Interviewer: A methionine on the target's helix lies amid several side chains of our starting nanobody. The target is a YgiT-type zinc finger domain-containing protein from Anaerolineales.

Its sequence is: MKCSVCKGTMVQETTTYKTEIDGEEIMIEDVPIWVCEQCDSSFLDDDVIEAIEDMLASLEKGLGGDEPPEEIELD

The nanobody starts as: EVQLVESGGGLVQAGGSLRLSCAASGFTSDYVNDGWYRQAPGKQRVVVASISRDSFKLYPDSVKGRFTISRDNAKNTVYLQMNSLKPEDTAVYYCAKESFRSGDDEIHWGQGTQVTVSS

Here is the predicted structure of the unmutated complex.
């Protein structure tokens, strides 16, 4: 695969994708990323981006608070 | 019907370890993500780990390096290995499983398991 910026060779590595939800930093480990050996340009494949977006959307649903037990457990 | 059953919670001393399990039944089709969430008294529920269909693993910074999510597809079970536990990890832990987007993309929750870490 050739870099679209400098025509160098792209290699696949892993990275940690970082983002923030509600003020807390979260990390997604072992994300495959293409990195140019020559200019350090990088990109994620579309299916990897979609998987990350699906994880983040799932977290938004889970943090939305609709489905867990309704009882208050302050005792 | 879909059921999620958590187990493995309990009382443990600080610095100790626990392994939570989440056994799923009634799932006959696609699955997108599994997750572990926790809620301490008087606080909002937060994520502590998630694992995607492609086995991408997600952690907040507060538990990274201490907690590990894993999955055994043959047993339809998701695990949370919790090491180096701290009193601040005390909460009810819930597992959650989201179906794949075939028009039915809702999250299913377990009943929760209590984890209490004493100092």
């Amino acid at each position: 695969m050739k870099c679209s910026v400098c025509k160098g060779t792209m290699v696949q590595e892993t990275t940690t994708y970082k983002t923030e939800i509600d003020g807390e930093e979260i990390m997604i480990e072992d994300v495959p990323i293409w990195v140019c050996e020559q200019c350090d340009s990088s990109f994620l494949d579309d299916d990897v981006i979609e998987a990350i977006e699906d994880m983040l959307a799932s977290l938004e649903k889970g943090l939305g608070g609709d489905e867990p037990p309704e009882e208050i457990e302050l005792d | 019907e879909v059921q999620l059953v958590e187990s493995g919670g309990g009382l443990v001393q600080a610095g100790g370890s626990l392994r939570l399990s989440c056994a799923a039944s009634g799932f006959t089709s696609d699955y997108v993500n599994d997750g572990w969430y926790r809620q301490a008294p008087g606080k909002q529920r937060v994520v502590v780990a998630s694992i995607s269909r492609d086995s991408f693993k997600l952690y907040p910074d507060s538990v990274k390096g201490r907690f590990t999510i894993s999955r055994d597809n043959a047993k339809n079970t998701v695990y949370l290995q919790m090491n180096s536990l701290k009193p601040e990890d005390t909460a009810v832990y819930y597992c959650a499983k989201e179906s794949f987007r075939s028009g039915d993309d809702e999250i299913h929750w377990g009943q929760g398991t209590q984890v209490t870490v004493s100092s």

How do they meet?

Designer: Every structure and binding outcome here is computed rather than measured. Numbering runs sequentially along each chain, with no antibody scheme. That methionine, Met55, touches binder Asn33, Ser52, Phe56 and Leu58. Beside it, the binder's CDR2 pairs backbone to backbone with a target strand, while CDR3 reaches target Ser58 and Lys61.

Interviewer: Does V32N+K57R+L58Y in the binder make the association less stable?

Designer: Yes, it is predicted to be less stable. In the starting design, CDR1's Val32 grazes target Asp54, while in CDR2, Lys57 bonds to the backbone of target Glu29 and Leu58 nestles among hydrophobic side chains. The mutant cannot be placed reliably. Tyrosine may be too large or polar for the leucine's spot, but no substitution is isolated.

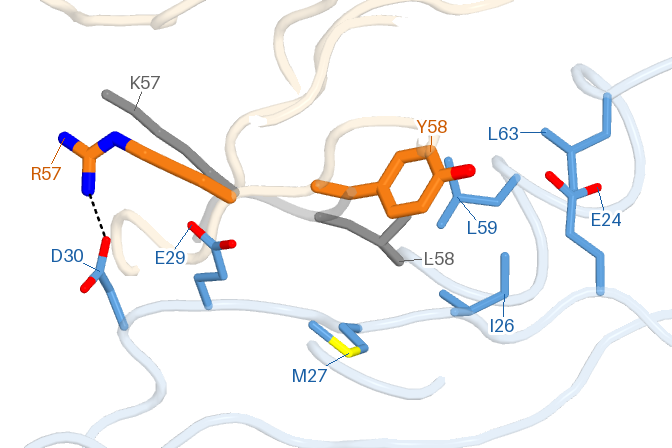
L58Y and K57R, with old side chains gray and new ones orange, near target Ile26, Glu29, Asp30 and Leu59 in blue. Here and below, any dashes link polar atoms that lie close in one sampled model; the description keeps to bonds found in a majority of the models.

Interviewer: Would F56W+K57L+R101D outcompete the incumbent, our best design so far?

Designer: No, it is expected to lose. Binder Phe56 lies against target Pro32, Val48, Ala51, Ile52 and Met55; tryptophan keeps those and adds Ile28. Binder Leu57 retains the backbone bond, and CDR3 position 101 has no lasting contact either way. Framework Trp109 leaves target Pro68, but the contacts don't clearly explain the decline.

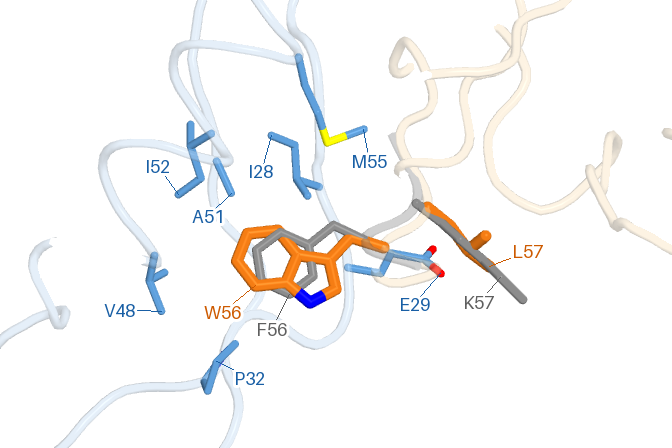
F56W and K57L beside target Ile28, Glu29, Pro32 and Met55.

Interviewer: Imagine a mutant differing only by N33Q+S50R+Y59V. How would its affinity compare?

Designer: Predicted affinity is far lower, with no dependable binding mode. In the incumbent, Asn33 hydrogen-bonds to the backbone of target Asp54, Tyr59 rests on target Glu29, and Ser50 brushes target Met55 and Leu59. A long, charged arginine may fit poorly beside those hydrophobic residues, though any of the three could contribute.

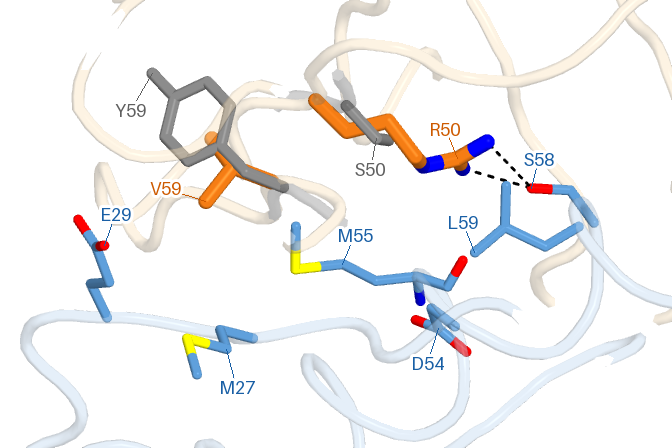
Y59V and S50R with target Met27, Glu29, Met55 and Leu59.

Interviewer: Does S52N+D105Y+I107T destabilize the association?

Designer: No, the modelled association becomes more stable, and this mutant is the new incumbent. Binder Asn52 touches target Met55, as serine did. In CDR3, Tyr105 lies against target Lys61, replacing the aspartate's backbone hydrogen bond, while Thr107 gives up the isoleucine's contact with that lysine.

The binder also shifts. Its Phe56 reaches target Ile28 and its Lys57 forms a salt bridge with target Asp30, while its Glu98 loses one with target Lys61. The new seating may explain the gain, but the credit belongs to the set.

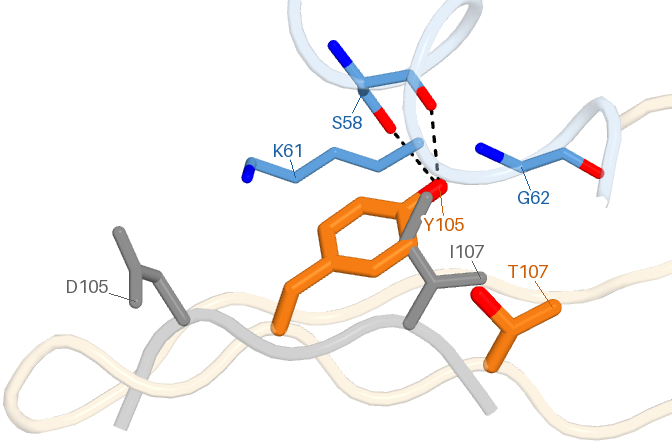
D105Y and I107T near target Ser58, Lys61 and Gly62.

Interviewer: Would F56W+K57L+Y105T outcompete this incumbent?

Designer: No, the prediction has it losing. Binder Trp56 lacks the phenylalanine's contact with target Met55, and binder Leu57 keeps the backbone pairing but cannot form the salt bridge to target Asp30. Binder Thr105 swaps packing on target Lys61 for a hydrogen bond. The losses plausibly outweigh the new polar contacts here and in the framework.

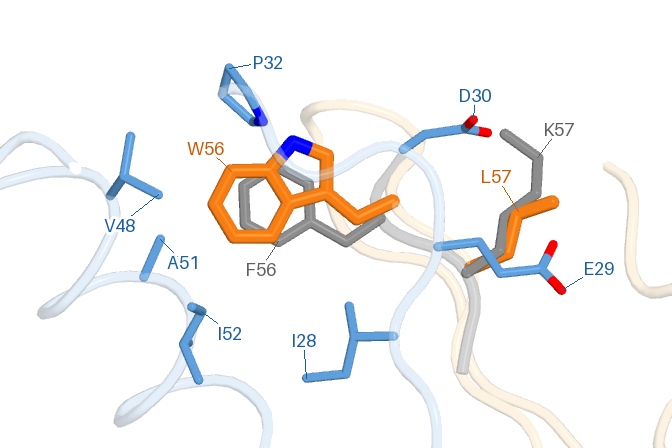
F56W and K57L with target Ile28, Glu29, Asp30 and Pro32.

Interviewer: Suppose the only difference is L58E. What happens to affinity?

Designer: It is predicted to fall sharply, and no trustworthy arrangement emerges. Binder Leu58 sits against target Ile26, Ile28, Met55 and Leu59, where strand meets helix. Glutamate would presumably have to shed its water to enter that oily patch, with no positive partner to repay the cost.

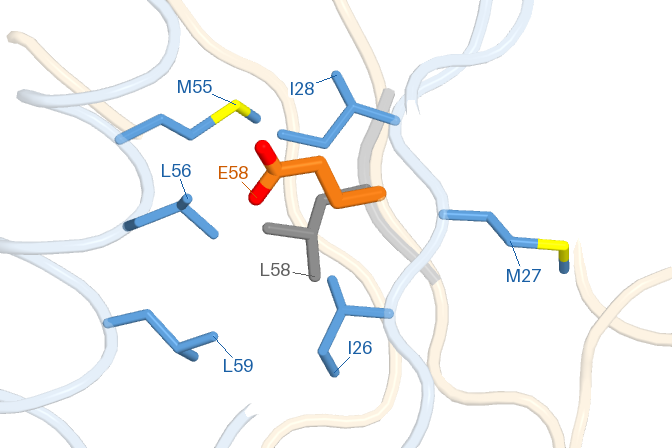
L58E, laid onto the earlier design's pose, among target Ile26, Ile28, Met55 and Leu59.

Interviewer: Does K57Q+Y59N+E98S make the complex less stable?

Designer: No, computed stability is about the same, so the incumbent stays. Binder Gln57 loses the salt bridge to target Asp30, and binder Asn59 loses the packing on target Glu29. Both keep their backbone bonds, which need no particular side chain. In CDR3, Ser98 only skims target Ser58, where glutamate made a hydrogen bond. A level result could hide opposing effects.

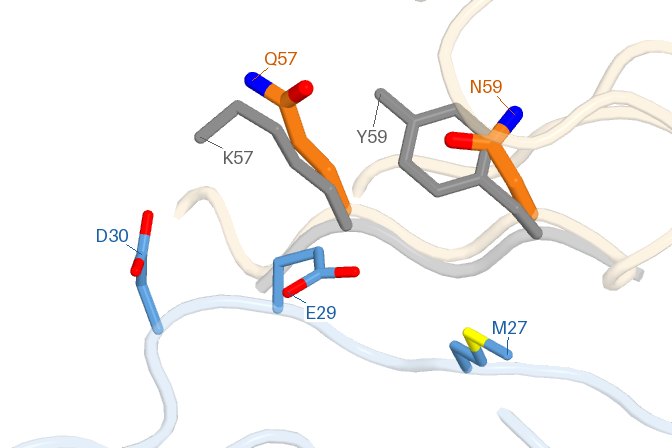
K57Q and Y59N alongside target Met27, Glu29 and Asp30.

Interviewer: Would S50I+N52L+Y59R beat the incumbent to the target?

Designer: No, it is expected to lose by a wide margin, and its placement is uncertain. The incumbent's Ser50 and Asn52 sit by target Met55, and its Tyr59 pairs with target Met27. Both mutants that enlarge binder position 50 fare very badly, which suggests crowding, although each also changes position 59 and another residue.

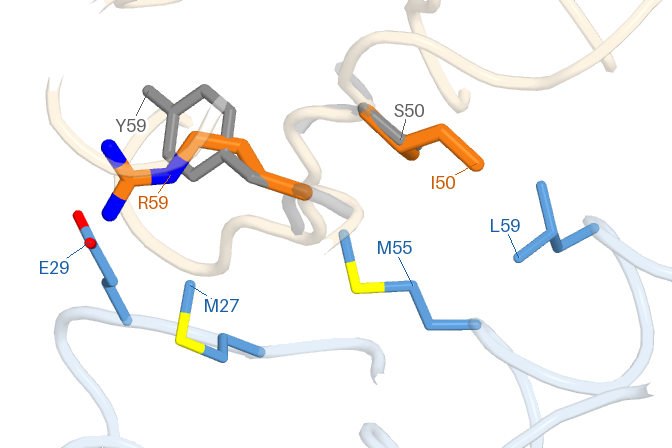
Y59R and S50I, laid onto the earlier design's pose, near target Met27, Glu29, Met55 and Leu59.

Interviewer: Picture the incumbent with N33M+F56I+Y59K. How does affinity compare?

Designer: Predicted affinity is comparable, and nothing is carried forward. Binder Met33 trades a hydrogen bond to target Ser58 for contact with target Met55. The smaller Ile56 in the binder keeps target Val31, Pro32 and Met55 but loses the rest of the phenylalanine's patch. Binder Lys59 adds a salt bridge to target Glu29, so gains and losses may cancel.

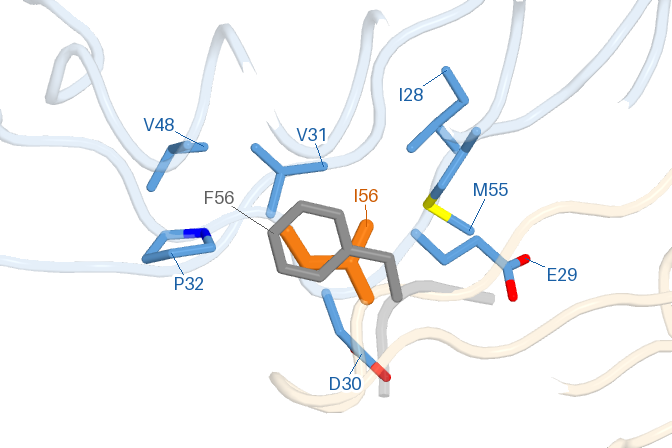
F56I with target Ile28, Val31, Pro32, Val48 and Met55.

Interviewer: Does E98S alone weaken the association?

Designer: No, it is predicted to strengthen it, and becomes the incumbent. The hydrogen bond to target Ser58 fades to a light touch. Binder Val32 now meets target Asp54 and binder Ser50 meets target Leu59, though binder Phe56 loses target Ala51 and Met55. Removing a negative charge facing an acidic target may help. The result also suggests that K57Q+Y59N offset this benefit earlier.

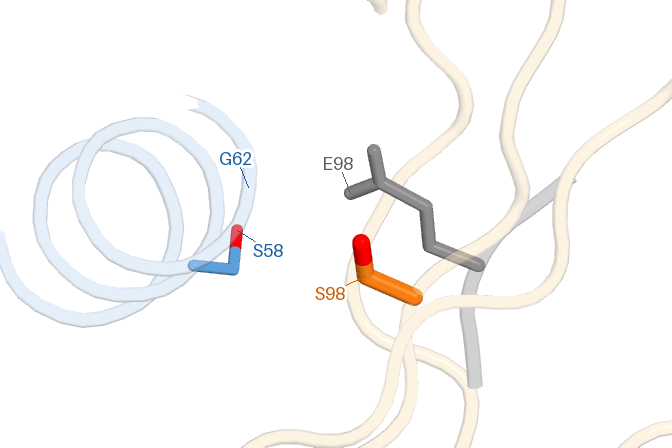
E98S near target Ser58 and Gly62.

Interviewer: Would F100R outcompete the incumbent?

Designer: Plausibly not; they look evenly matched in the prediction, so it isn't kept. CDR3's Phe100 has no persistent partner, whereas arginine forms a salt bridge with target Asp54. Meanwhile binder Asp104 loses its bridge to target Lys61, perhaps an even trade.

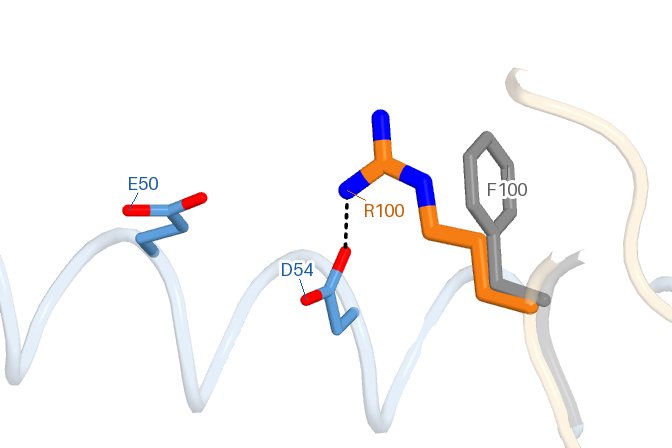
F100R with target Glu50 and Asp54.

Interviewer: Imagine changing only T28V. Where would affinity stand?

Designer: Roughly unchanged, as modelled, and the incumbent stays. Swapping a hydroxyl for a methyl at this CDR1 position probably matters little because neither residue engages the target.

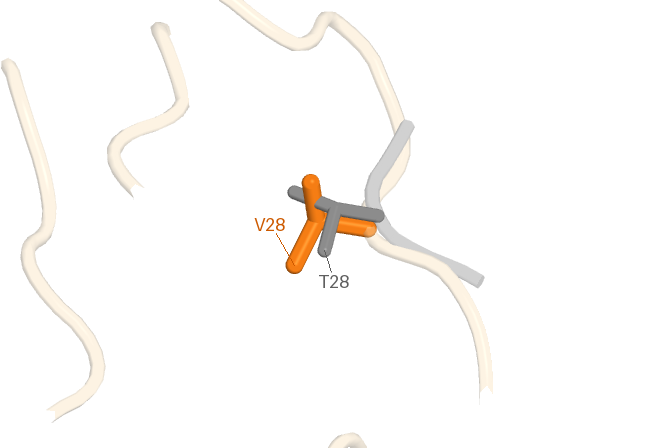
T28V, with no target residue close enough to draw.

Interviewer: Does S102Y make the association less stable?

Designer: No, expected stability is about the same, and serine stays. Neither it nor the much larger tyrosine makes lasting contact with the target from this CDR3 position.

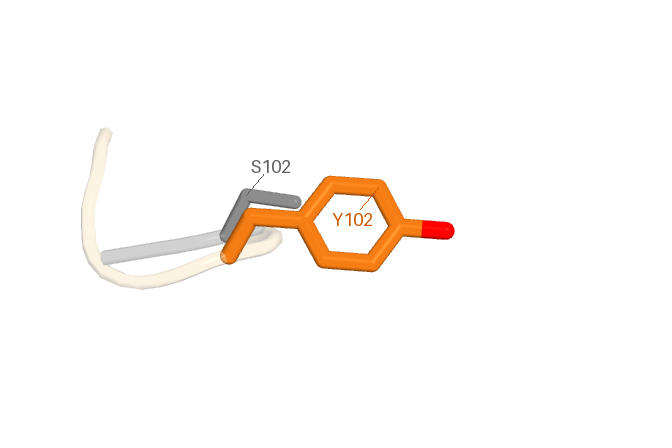
S102Y, with no target residue within drawing range.

Interviewer: Would S98I win against the incumbent?

Designer: Probably not; the prediction is a draw, so Ser98 remains. Isoleucine leans on target Ser58 more fully, but the binder loses contacts with target Asp54, Leu59 and Gly62 elsewhere. That two different uncharged residues do equally well fits the idea that glutamate's charge is a liability here.

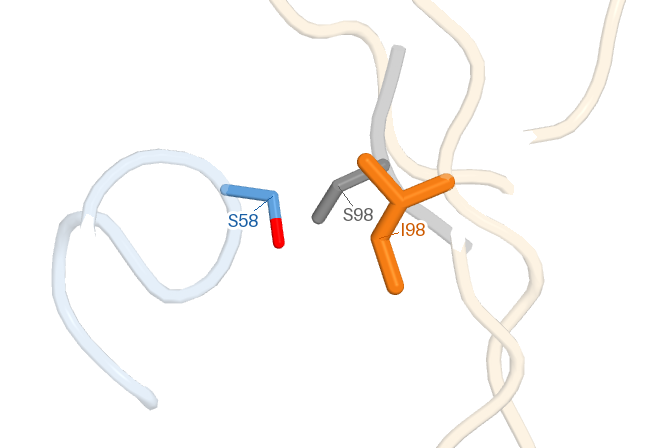
S98I beside target Ser58.

Interviewer: Consider V32L+F100R+S102Y. How would its affinity compare?

Designer: Predicted affinity is higher, making this the incumbent. Binder Leu32 rests on target Asp54, as valine did, and binder Arg100 adds a salt bridge to that same aspartate. The binder's Tyr102 still finds no partner, while its Phe56 regains target Ala51 and Met55. Since F100R and S102Y are each neutral alone, the gain may come from the leucine or from the combination.

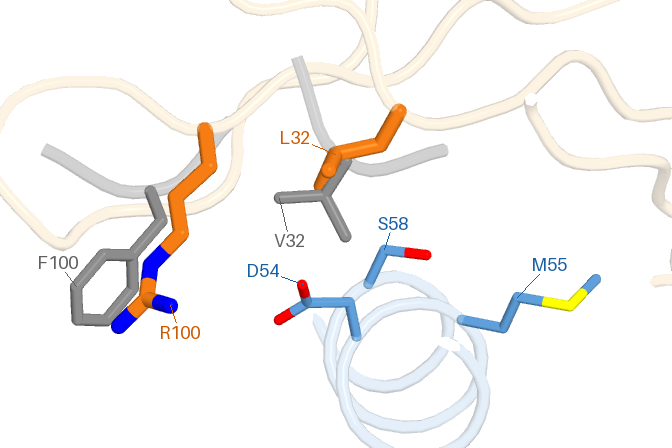
V32L and F100R near target Asp54, Met55 and Ser58.

Interviewer: Does I51W+N52T+S55A destabilize the complex?

Designer: Yes, it is predicted to be far less stable, with no credible docking. These are all CDR2 positions. In the incumbent, Asn52 presses on target Met55, Ile51 just reaches it, and Ser55 grazes target Glu29 and Asp30. Bulky tryptophan might distort the loop, but the substitutions can't be separated.

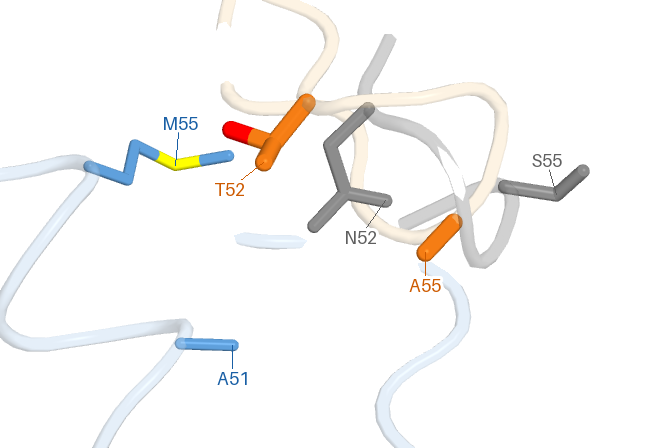
N52T and S55A with target Ala51 and Met55.

Interviewer: Would S55G+K57L+Y105T outcompete the incumbent?

Designer: No, it is expected to lose. Binder Gly55 stays as marginal as serine, and binder Leu57 forfeits the salt bridge to target Asp30. Binder Tyr105 hydrogen-bonds to target Asp54 and covers target Ala57 and Ser58, whereas threonine only lies against target Ser58 and Lys61. Either loss could matter. Every mutant with K57L fares worse, but it never appears alone, and its first setback precedes that salt bridge.

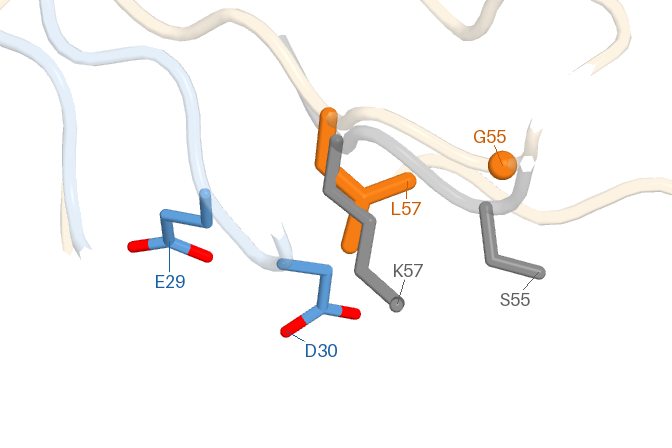
K57L and S55G beside target Glu29 and Asp30.

Interviewer: Which design comes out best overall?

Designer: The one carrying V32L+S52N+E98S+F100R+S102Y+D105Y+I107T. It is predicted to bind far better than the start, with a confidently modelled interface.

Its sequence is: EVQLVESGGGLVQAGGSLRLSCAASGFTSDYLNDGWYRQAPGKQRVVVASINRDSFKLYPDSVKGRFTISRDNAKNTVYLQMNSLKPEDTAVYYCAKSSRRYGDYETHWGQGTQVTVSS

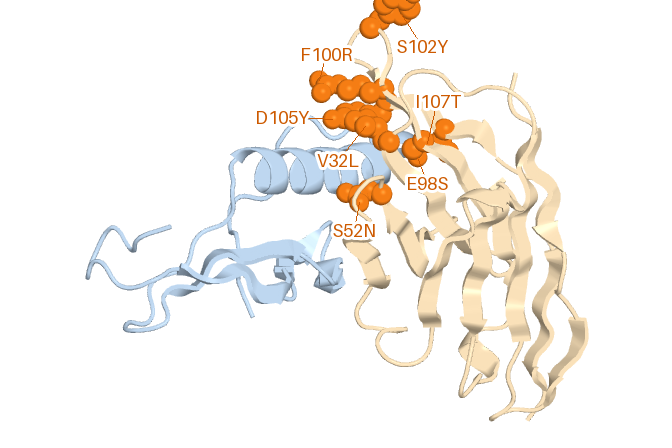
The whole final complex, with the target pale blue, the binder pale orange and side chains that differ from the start as orange spheres.

Interviewer: So what does this target want from a binder?

Designer: The predictions favor a hydrophobic core around target Met55, flanked by backbone pairing from binder positions 57, 59 and 61 to target Glu29, Met27 and Glu25. The clearest preference is for leucine over a negative charge at binder position 58. Binder Phe56 covers the adjoining patch; isoleucine is tolerated there in one combination, while tryptophan appears only in losing mutants.

Around that core, they favor partners for the target's acids: binder Lys57 for Asp30, and binder Arg100 and Tyr105 for Asp54, with binder Leu32 alongside. That support comes from combined substitutions. Binder position 98 does better uncharged, and positions 28 and 102 seem indifferent to the changes tried.

Above all, they argue against burying a charge in the hydrophobic patch. More tentatively, they favor keeping binder position 50 small, keeping serine or asparagine at 52, and avoiding extra bulk at 51.